Scientist: A phenylalanine in a loop stands out at this site on a 4'-phosphopantetheinyl transferase family protein from Hyphomicrobiales. The binder is an antibody Fv.

The target sequence is: MSRADRAPLWPFGVVGSISHSLSECGAVAGRSSSVLALGLDIEDDEPLGADLLPIICTPTEMERSGSSSRFGPKLIFVIKEAVYKSSAPSTGAFLDFQDVCVRTNDESGSFEAEIGNSEKPMSFGSRTINGIYLPFAGGIIALAARFR

The starting Fv is: VH: DVQLQESGPSLVKPSQTLSLTCSVTGDKVRLGQQSWIRKFPGNRLEYMGYVDHSGDTFYNPSLKSRISITRDTSKNQYYLDLNSVTTEDTATYYCANRGGRYWGQGTLVTVSA VL: DIVLTQSPATLSVTPGNSVSLSCRASQSVGEYLHWYQQKSHESPRLLIKAADELLSGIPSRFSGSGSGTDFTLSINSVETEDFGMYFCQQIFEDNMTFGGGTKLEIK

Predicted complex (target, then binder):
């Protein structure tokens, strides 16, 4: 199913994101007066293969995930896909996995993602994307949000 | 060391389907977005579409009824099918991924009776 | 569709001089604009991502600036290897359109 077929579904003043896995579908929406962009990703909980770890995870993330996340690299992948969707209104194509570094807080189910290695000035929030994640039976959901 | 390589016919007759394969080494097709772009005579680039990690697709509206992009993650390949071609589909076709960081070498496809 | 208008279409320059290439979008694309170089018989090469982020391995004489609708690619002290086509691409939406290109040629 093409994303272009779904793009014009949001009412004026609303931003949103849609995602699906083989078994689940989801949507999220927010007021454009408060929310700049949203990114939703839903994935199954099948572990990532070991050969994918260095592609998806930064060295820093690999150090942290051994100590802080019970879902490991799969969670990092789902979060990064959600972040990609929120970084451009309808696409994540411009970011490499290595351009994003994720920290999770398993107690709150929240995350913070830092984008790129740029030395850009103070708009620190514009280079950091926050969100939440939620495990469910058979999968993981992540939601990234950028606020005005 | 990421490499993408297009393969397929260099000549297709009008009304037929143009089918191309992108073979990927050093990266995994099941990750991120895998795109097709074409360059017409006269140096005009056209974004054709992508398939992403979830298997979701985007197609340029100008091609929507004619285009299909699919993948085979076990072969680490993805594909372009463009139906009902005309001579105006003559172009160099590129596969690309990672937001345009990696491109194939391109393959010229001529549509001619 | 978001239309990207590149100017000038052709830019003739003597090596050693500096140039600026323009890309103007028909609507705001934020920072979501890429710049490519394409030499004859080669594939496009990504130079700048997200308006101003220079890719690793690209010479520091290249730089990008702008946001919203007006973007600039600058080349300080053009070298003979820099001649060729330059394209911008917006990645703001899924239909990631390209500009018409600027040909950089020796004067």
């Amino acid at each position: 199913m093409s994303r272009a077929d779904r793009a014009p579904l949001w009412p004026f003043g609303v931003v949103g994101s849609i995602s699906h896995s083989l078994s689940e579908c989801g949507a999220v929406a927010g007021r454009s007066s408060s929310v700049l962009a949203l990114g939703l990703d839903i994935e199954d909980d099948e572990p990532l293969g070991a050969d994918l770890l260095p592609i998806i995870c930064t060295p820093t993330e690999m150090e942290r995930s051994g100590s802080s996340s019970r879902f490991g690299p799969k969670l990092i992948f789902v979060i990064k896909e959600a972040v990609y969707k929120s970084s451009a209104p309808s696409t994540g194509a411009f970011l490499d996995f290595q351009d994003v570094c994720v920290r999770t807080n398993d107690e709150s189910g929240s995350f913070e993602a830092e984008i790129g290695n740029s030395e850009k000035p103070m708009s620190f929030g514009s280079r950091t994307i926050n969100g939440i994640y939620l495990p469910f039976a058979g999968g993981i959901i992540a939601l990234a949000a950028r606020f005005r | 060391d990421v490499q993408l390589q297009e393969s397929g016919p260099s000549l297709v007759k009008p009304s037929q389907t143009l089918s191309l394969t992108c073979s990927v080494t050093g990266d995994k097709v099941r990750l991120g977005q895998q795109s097709w772009i074409r360059k017409f005579p006269g140096n005009r680039l056209e974004y054709m579409g992508y398939v992403d990690h979830s298997g979701d697709t985007f197609y340029n509206p100008s091609l929507k009824s004619r285009i299909s992009i699919t993948r085979d993650t076990s072969k680490n390949q993805y594909y372009l099918d463009l139906n009902s071609v005309t001579t105006e589909d003559t172009a160099t076709y590129y596969c690309a991924n990672r937001g345009g960081r990696y491109w194939g070498q391109g393959t010229l496809v001529t549509v001619s009776a | 569709d978001i239309v990207l208008t590149q100017s000038p279409a052709t830019l003739s320059v003597t090596p050693g001089n500096s140039v600026s290439l323009s890309c103007r979008a028909s609507q705001s694309v934020g920072e979501y604009l890429h710049w490519y170089q394409q030499k004859s018989h080669e594939s496009p090469r990504l130079l700048i991502k997200a308006a101003d982020e220079l890719l690793s391995g690209i010479p520091s004489r290249f730089s990008g600036s702008g946001s919203g609708t007006d973007f600039t690619l600058s080349i300080n002290s053009v070298e003979t290897e820099d001649f060729g086509m330059y394209f911008c691409q917006q990645i703001f939406e899924d239909n990631m359109t390209f500009g018409g290109g600027t040909k950089l040629e020796i004067k």

How do they meet?

Colleague: The structures are computed rather than measured, as is each verdict on whether binding rises, falls or holds. Numbering is sequential along each chain; H: and L: mark the heavy and light chains, and unprefixed residues are the target's.

That phenylalanine is Phe94, which lies against L:His34 and L:Ile91. Elsewhere, H:Leu31 rests on a hydrophobic patch of Leu52, Ile55, Ile56, Phe77 and Phe97, while H:His53 hydrogen-bonds to an acidic cluster of Asp41, Glu43 and Glu81.

Scientist: What does H:L31Y + H:R98L do, in CDR-H1 and CDR-H3?

Colleague: It gives a predicted loss. The mutant cannot be placed reliably, so its contacts are unknown. Tyrosine may be too bulky for the hydrophobic patch, or H:Arg98 may be missed beside Phe97.

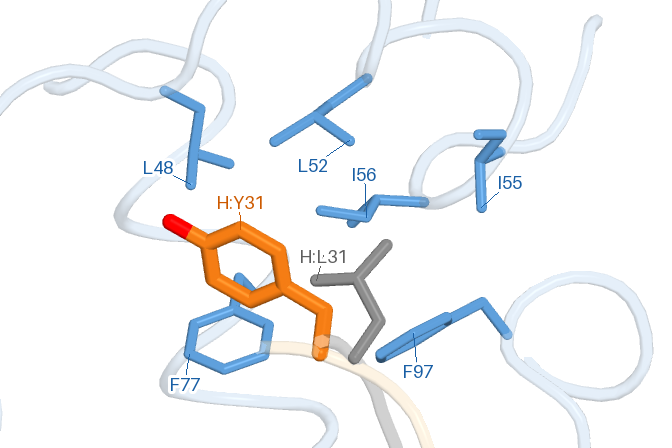
H:L31Y near Leu52, Ile56, Phe77 and Phe97, with the old side chain gray, the new one orange and target residues blue. Only one of the repeated predictions is pictured each time, with dashes for its possible hydrogen bonds; some don't hold up in repeat predictions, and the text doesn't count them.

Scientist: And L:Y32N + L:E93Y, in CDR-L1 and CDR-L3?

Colleague: The modelled interaction gets weaker, with no dependable pose. L:Tyr32 originally lies against Ser87 and Ala88 and hydrogen-bonds to Arg146 and the Ser87 backbone, whereas L:Glu93 only grazes Ser90. The shorter asparagine may not reach those partners, though either mutation could be responsible.

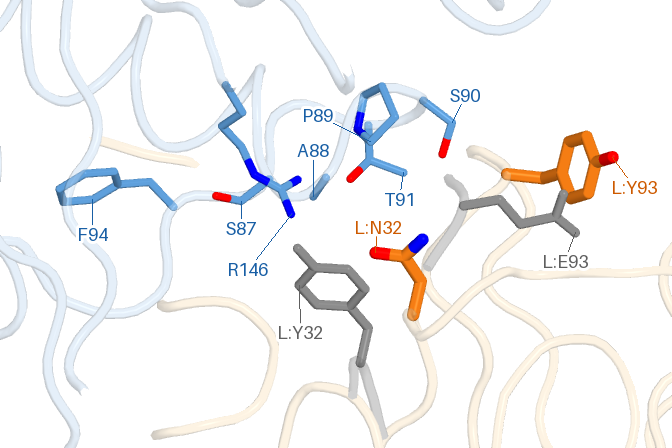
L:Y32N + L:E93Y with Ser87, Ala88, Ser90 and Arg146.

Scientist: How about H:S54E + L:K49R, in CDR-H2 and the light framework?

Colleague: This mutant is superior by the score and becomes the running best. H:Ser54 hardly reaches the target, but glutamate hydrogen-bonds to Ser19 and forms a salt bridge with Lys85, which may outweigh repulsion from nearby Asp41 and Glu43. L:Arg49 keeps the lysine's salt bridge to Asp99. H:Tyr50 also meets Arg3, while L:Asp94 lets go of Ser90. The credit belongs to the pair.

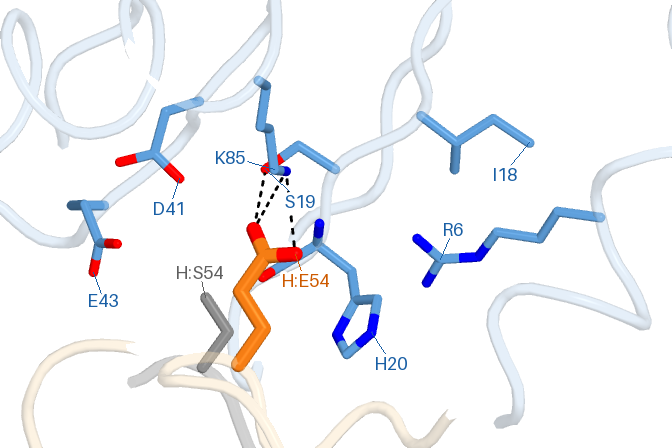
H:S54E beside Ser19, Asp41, Glu43 and Lys85.

Scientist: From there, what about H:D56R + L:Y32R?

Colleague: It is inferior by the score, and its placement is uncertain. In CDR-H2, H:Asp56 pairs with Arg6 and hydrogen-bonds to His20, so arginine there could turn attraction into repulsion. The ring of L:Tyr32, which touches Ala88, disappears at the same time.

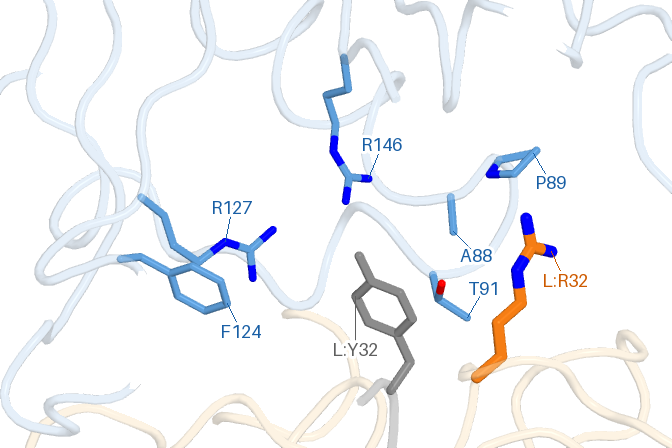
L:Y32R near Ala88, Pro89, Thr91 and Arg146.

Scientist: What comes of H:L31I + L:G30D?

Colleague: A predicted gain, and both mutations carry forward. Isoleucine touches Leu52, Ile56, Phe77 and Phe97 just as leucine does, and neither L:Gly30 nor L:Asp30, in CDR-L1, has a lasting target contact. H:Asp56 now leans on Arg3, but the contacts do not really explain the result.

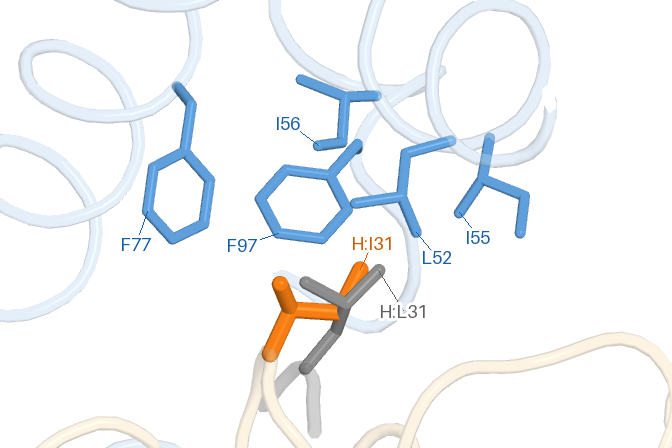
H:L31I with Leu52, Ile56, Phe77 and Phe97.

Scientist: How does H:E54L + L:F92Y fare?

Colleague: The modelled interaction gets much weaker, and no trustworthy pose emerges. Leucine cannot reproduce the glutamate's hydrogen bonds to Ser19 and the His20 backbone, or its salt bridge to Lys85. That seems a likelier cause than adding a hydroxyl to L:Phe92, which rests on Pro89, but the effects are not separated.

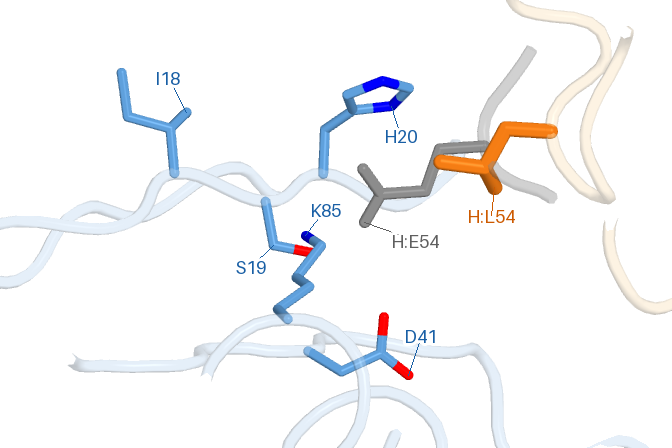
H:E54L near Ser19, His20 and Lys85.

Scientist: And H:F58Y + L:F92W, in CDR-H2 and CDR-L3?

Colleague: It is about level by the score, so the running best stays. Tryptophan keeps the Pro89 contact and adds a backbone hydrogen bond to Ser90. H:Phe58 only brushes Arg3 and Ala4, and tyrosine finds no stable partner there. Both positions appear to tolerate another aromatic ring.

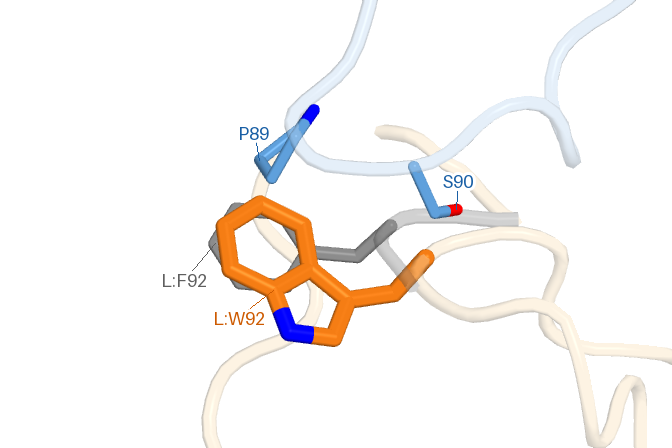
L:F92W beside Pro89 and Ser90.

Scientist: What happens with H:D56E + H:R98L?

Colleague: There is a large predicted loss, without a reliable structure. Glutamate keeps the charge of H:Asp56, but its extra length may spoil the fit with Arg3, Arg6 and His20. H:R98L, beside Phe97, also appears in an earlier losing mutant, which casts suspicion on it without isolating it.

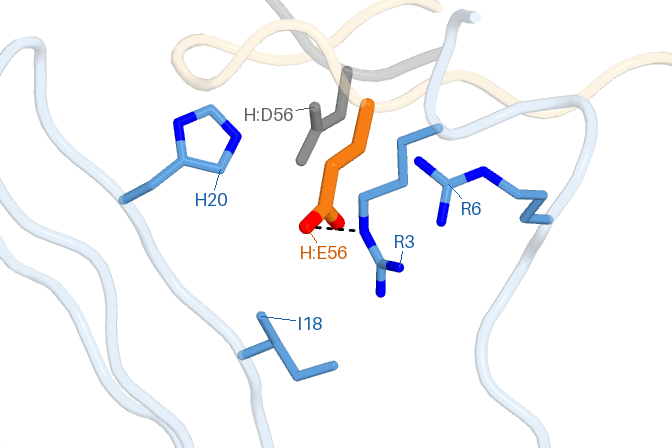
H:D56E with Arg3, Arg6 and His20.

Scientist: What about H:G99Y alone, in CDR-H3?

Colleague: The modelled interaction is essentially unchanged, and the mutation is not kept. Tyrosine reaches Ala93, where glycine has no consistent contact, and L:Tyr32 meets Phe94. However, H:Ile31 leaves Phe97 and L:Tyr32 loses its bond to the Ser87 backbone, so the changes may cancel.

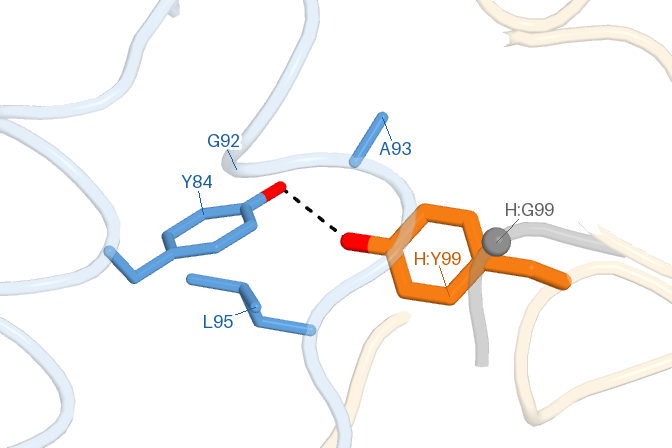
H:G99Y near Tyr84, Gly92, Ala93 and Leu95.

Scientist: And H:G32P + H:G99V?

Colleague: That mutant is far inferior by the score, with its pose unresolved. Neither glycine offers much direct contact, although H:Gly32 skims Glu81. Proline restricts the backbone and removes its amide hydrogen, so it may distort CDR-H1. Since tyrosine is tolerated in place of H:Gly99, valine's size is an unlikely cause, though its branching might matter.

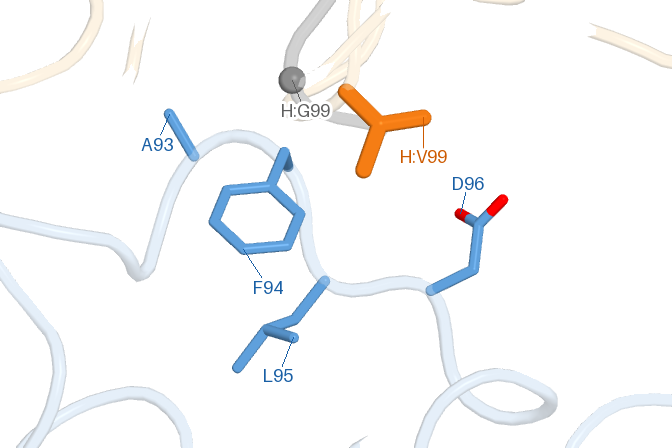
H:G99V near Ala93, Phe94, Leu95 and Asp96.

Scientist: What does L:Y32R + L:H34W do, both in CDR-L1?

Colleague: The modelled interaction gets stronger, making this the running best. The pose shifts. L:His34 has no persistent contact by this stage, whereas tryptophan lies against Phe94, as H:Tyr47 now does too. L:Arg32 trades the tyrosine's contacts with Ser87, Ala88, Pro89 and Phe124 for a hydrogen bond to Thr91, despite the like charge of Arg146 nearby.

The H:Gly32 backbone bonds to Glu81 and H:Tyr50 settles on Ala93, while H:Tyr50 and H:Asp52 release Arg3. Better burial of Phe94 is a plausible reason. L:Y32R also occurs in a losing mutant, so it is no guarantee by itself.

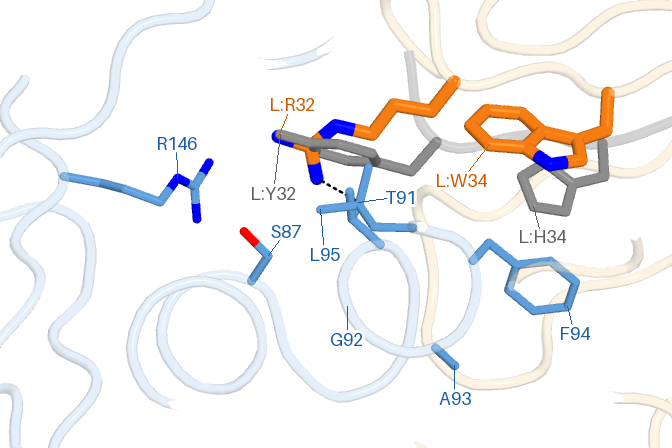
L:Y32R + L:H34W with Thr91, Phe94 and Arg146.

Scientist: How does H:I31L + L:M96S compare?

Colleague: It brings a large predicted loss. In CDR-L3, L:Met96 covers Ser90 and Phe94, and the small, polar serine holds neither. H:Leu31 stays on the hydrophobic patch but misses Leu52. H:Tyr47 also leaves Phe94, while the Arg3 bonds return. Because leucine serves in earlier designs, I suspect the uncovering of Phe94 matters more.

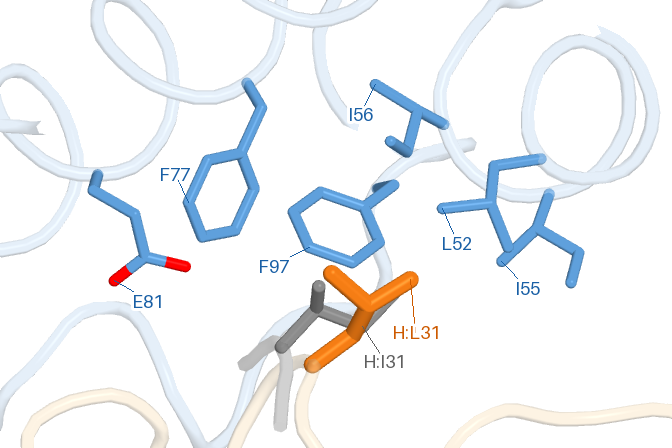
H:I31L with Leu52, Ill56, Phe77 and Phe97.

Scientist: What about H:E54N + H:T57W, both in CDR-H2?

Colleague: It is far inferior by the score. Asparagine, shorter and neutral, gives up the bonds to Ser19, His20 and Lys85. Tryptophan, like the threonine, merely brushes the target's N-terminal stretch. The pose moves, taking H:Tyr47 off Phe94 and H:Tyr50 off Ala93. This again suggests that H:Glu54 matters, although it never changes alone.

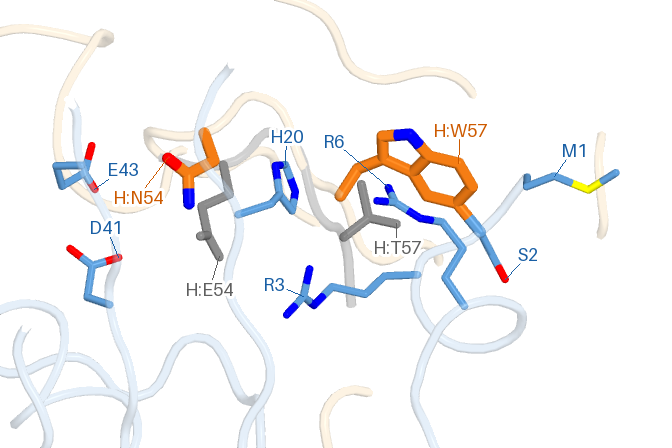
H:E54N + H:T57W near Ser2, Arg6, His20, Asp41 and Glu43.

Scientist: And H:H53K, in the same loop?

Colleague: The modelled interaction gets weaker. Lysine replaces the histidine's hydrogen bonds with salt bridges to Asp41, Glu43 and Glu81, which looks attractive locally. But the Fv repositions, bringing H:Glu54 close to the like-charged Glu43 and breaking the contacts of H:Gly32 with Glu81, H:Tyr47 with Phe94 and H:Tyr50 with Ala93. Matching the charge apparently costs too much fit elsewhere.

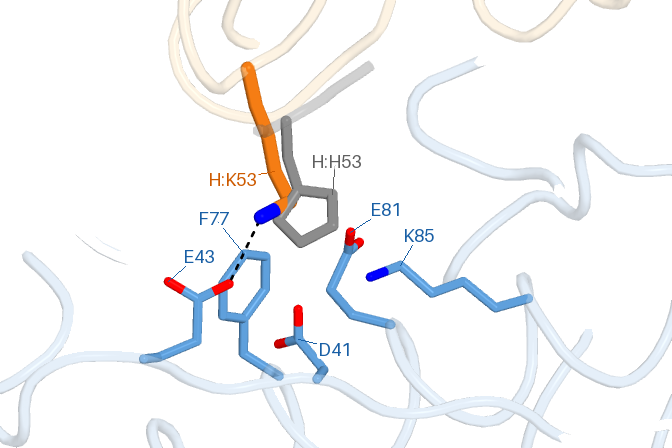
H:H53K beside Asp41, Glu43, Phe77 and Glu81.

Scientist: What follows from H:Q33D, in CDR-H1?

Colleague: A predicted loss. Glutamine hydrogen-bonds to the Ala93 backbone, while aspartate only grazes Phe94. The pose changes, and H:Gly32 loses its bond to Glu81. A short, charged side chain probably suits this largely nonpolar stretch of loop poorly.

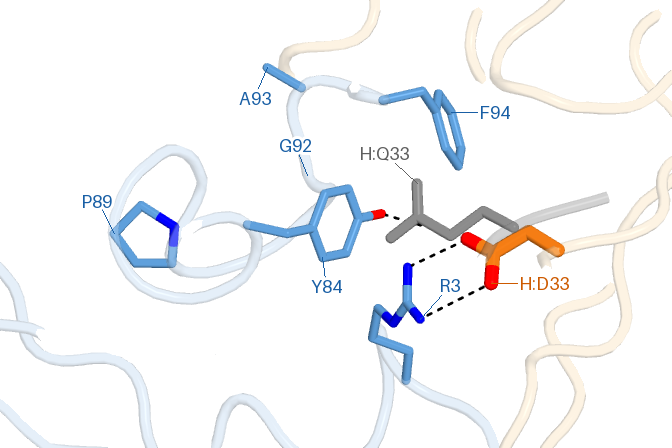
H:Q33D near Tyr84, Ala93 and Phe94.

Scientist: How about H:I31T + H:R98S?

Colleague: The modelled interaction becomes much weaker, and the mutant has no credible placement. Threonine would put a hydroxyl among Leu52, Ile56, Phe77 and Phe97, while serine probably cannot reach Asp96 and Phe97 as arginine does. Either could hurt.

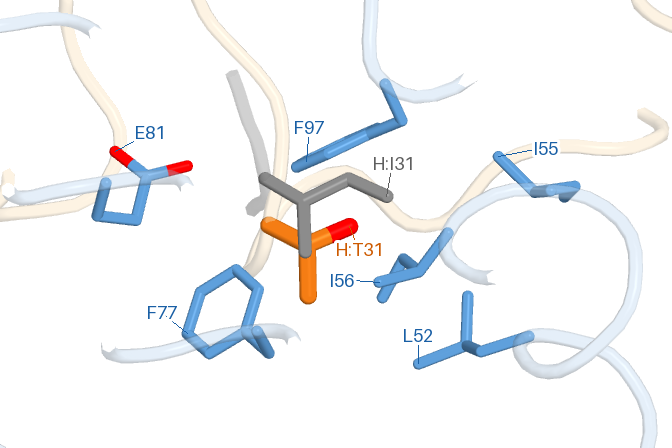
H:I31T with Leu52, Ile56, Phe77 and Phe97.

Scientist: And H:Q33Y?

Colleague: It is superior by the score and is kept. Tyrosine exchanges the glutamine's hydrogen bond for packing against Tyr84, Gly92 and Ala93. The L:Leu54 backbone gains a bond to Asn117, while L:Arg32 loses its bond to Thr91. This mutation stands alone, so it earns the credit; a broad ring seems to fill this spot better than glutamine or aspartate.

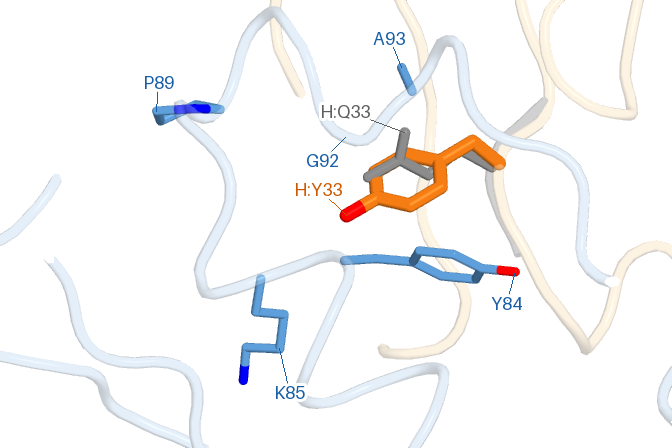
H:Q33Y beside Tyr84, Gly92 and Ala93.

Scientist: Which design is best overall?

Colleague: That one, carrying H:L31I + H:Q33Y + H:S54E + L:G30D + L:Y32R + L:H34W + L:K49R. It is far superior to the start by the score, and its interface is predicted with moderate confidence.

Its sequence is: VH: DVQLQESGPSLVKPSQTLSLTCSVTGDKVRIGYQSWIRKFPGNRLEYMGYVDHEGDTFYNPSLKSRISITRDTSKNQYYLDLNSVTTEDTATYYCANRGGRYWGQGTLVTVSA VL: DIVLTQSPATLSVTPGNSVSLSCRASQSVDERLWWYQQKSHESPRLLIRAADELLSGIPSRFSGSGSGTDFTLSINSVETEDFGMYFCQQIFEDNMTFGGGTKLEIK

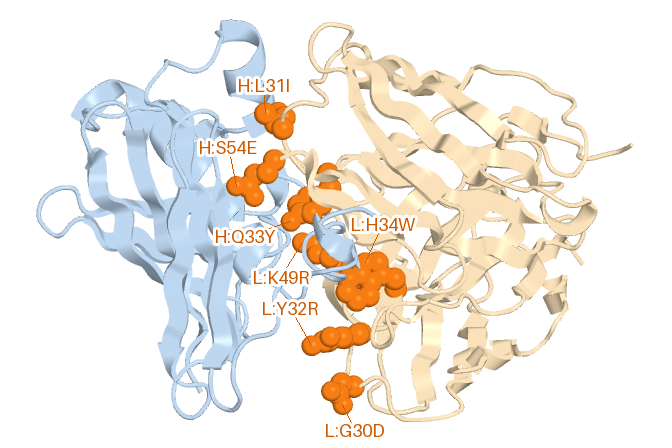
The whole final complex, with the target pale blue, the binder pale orange and side chains that differ from the start as orange spheres.

Scientist: So what does this target want from a binder?

Colleague: The predictions favor large, mostly nonpolar side chains around Phe94, here L:Trp34, L:Ile91, L:Met96 and H:Tyr47. They also favor aliphatic H:Ile31 on the hydrophobic patch and aromatic H:Tyr33 beside Tyr84. In the polar region, they prefer H:His53 at the acidic cluster and a long acid, H:Glu54, reaching Ser19 and Lys85. Modelled salt bridges complete the interface, including H:Arg98 with Asp96, L:Arg49 with Asp99 and L:Glu53 with Arg127.

Single mutations argue against H:H53K and H:Q33D. Paired mutants warn, less directly, against neutralizing H:Glu54, shrinking L:Met96, making H:Ile31 polar or bulky, putting proline at H:Gly32, or replacing H:Asp56 or H:Arg98. Above all, the predictions favor new contacts that leave the packing around Ala93 and Phe94 intact.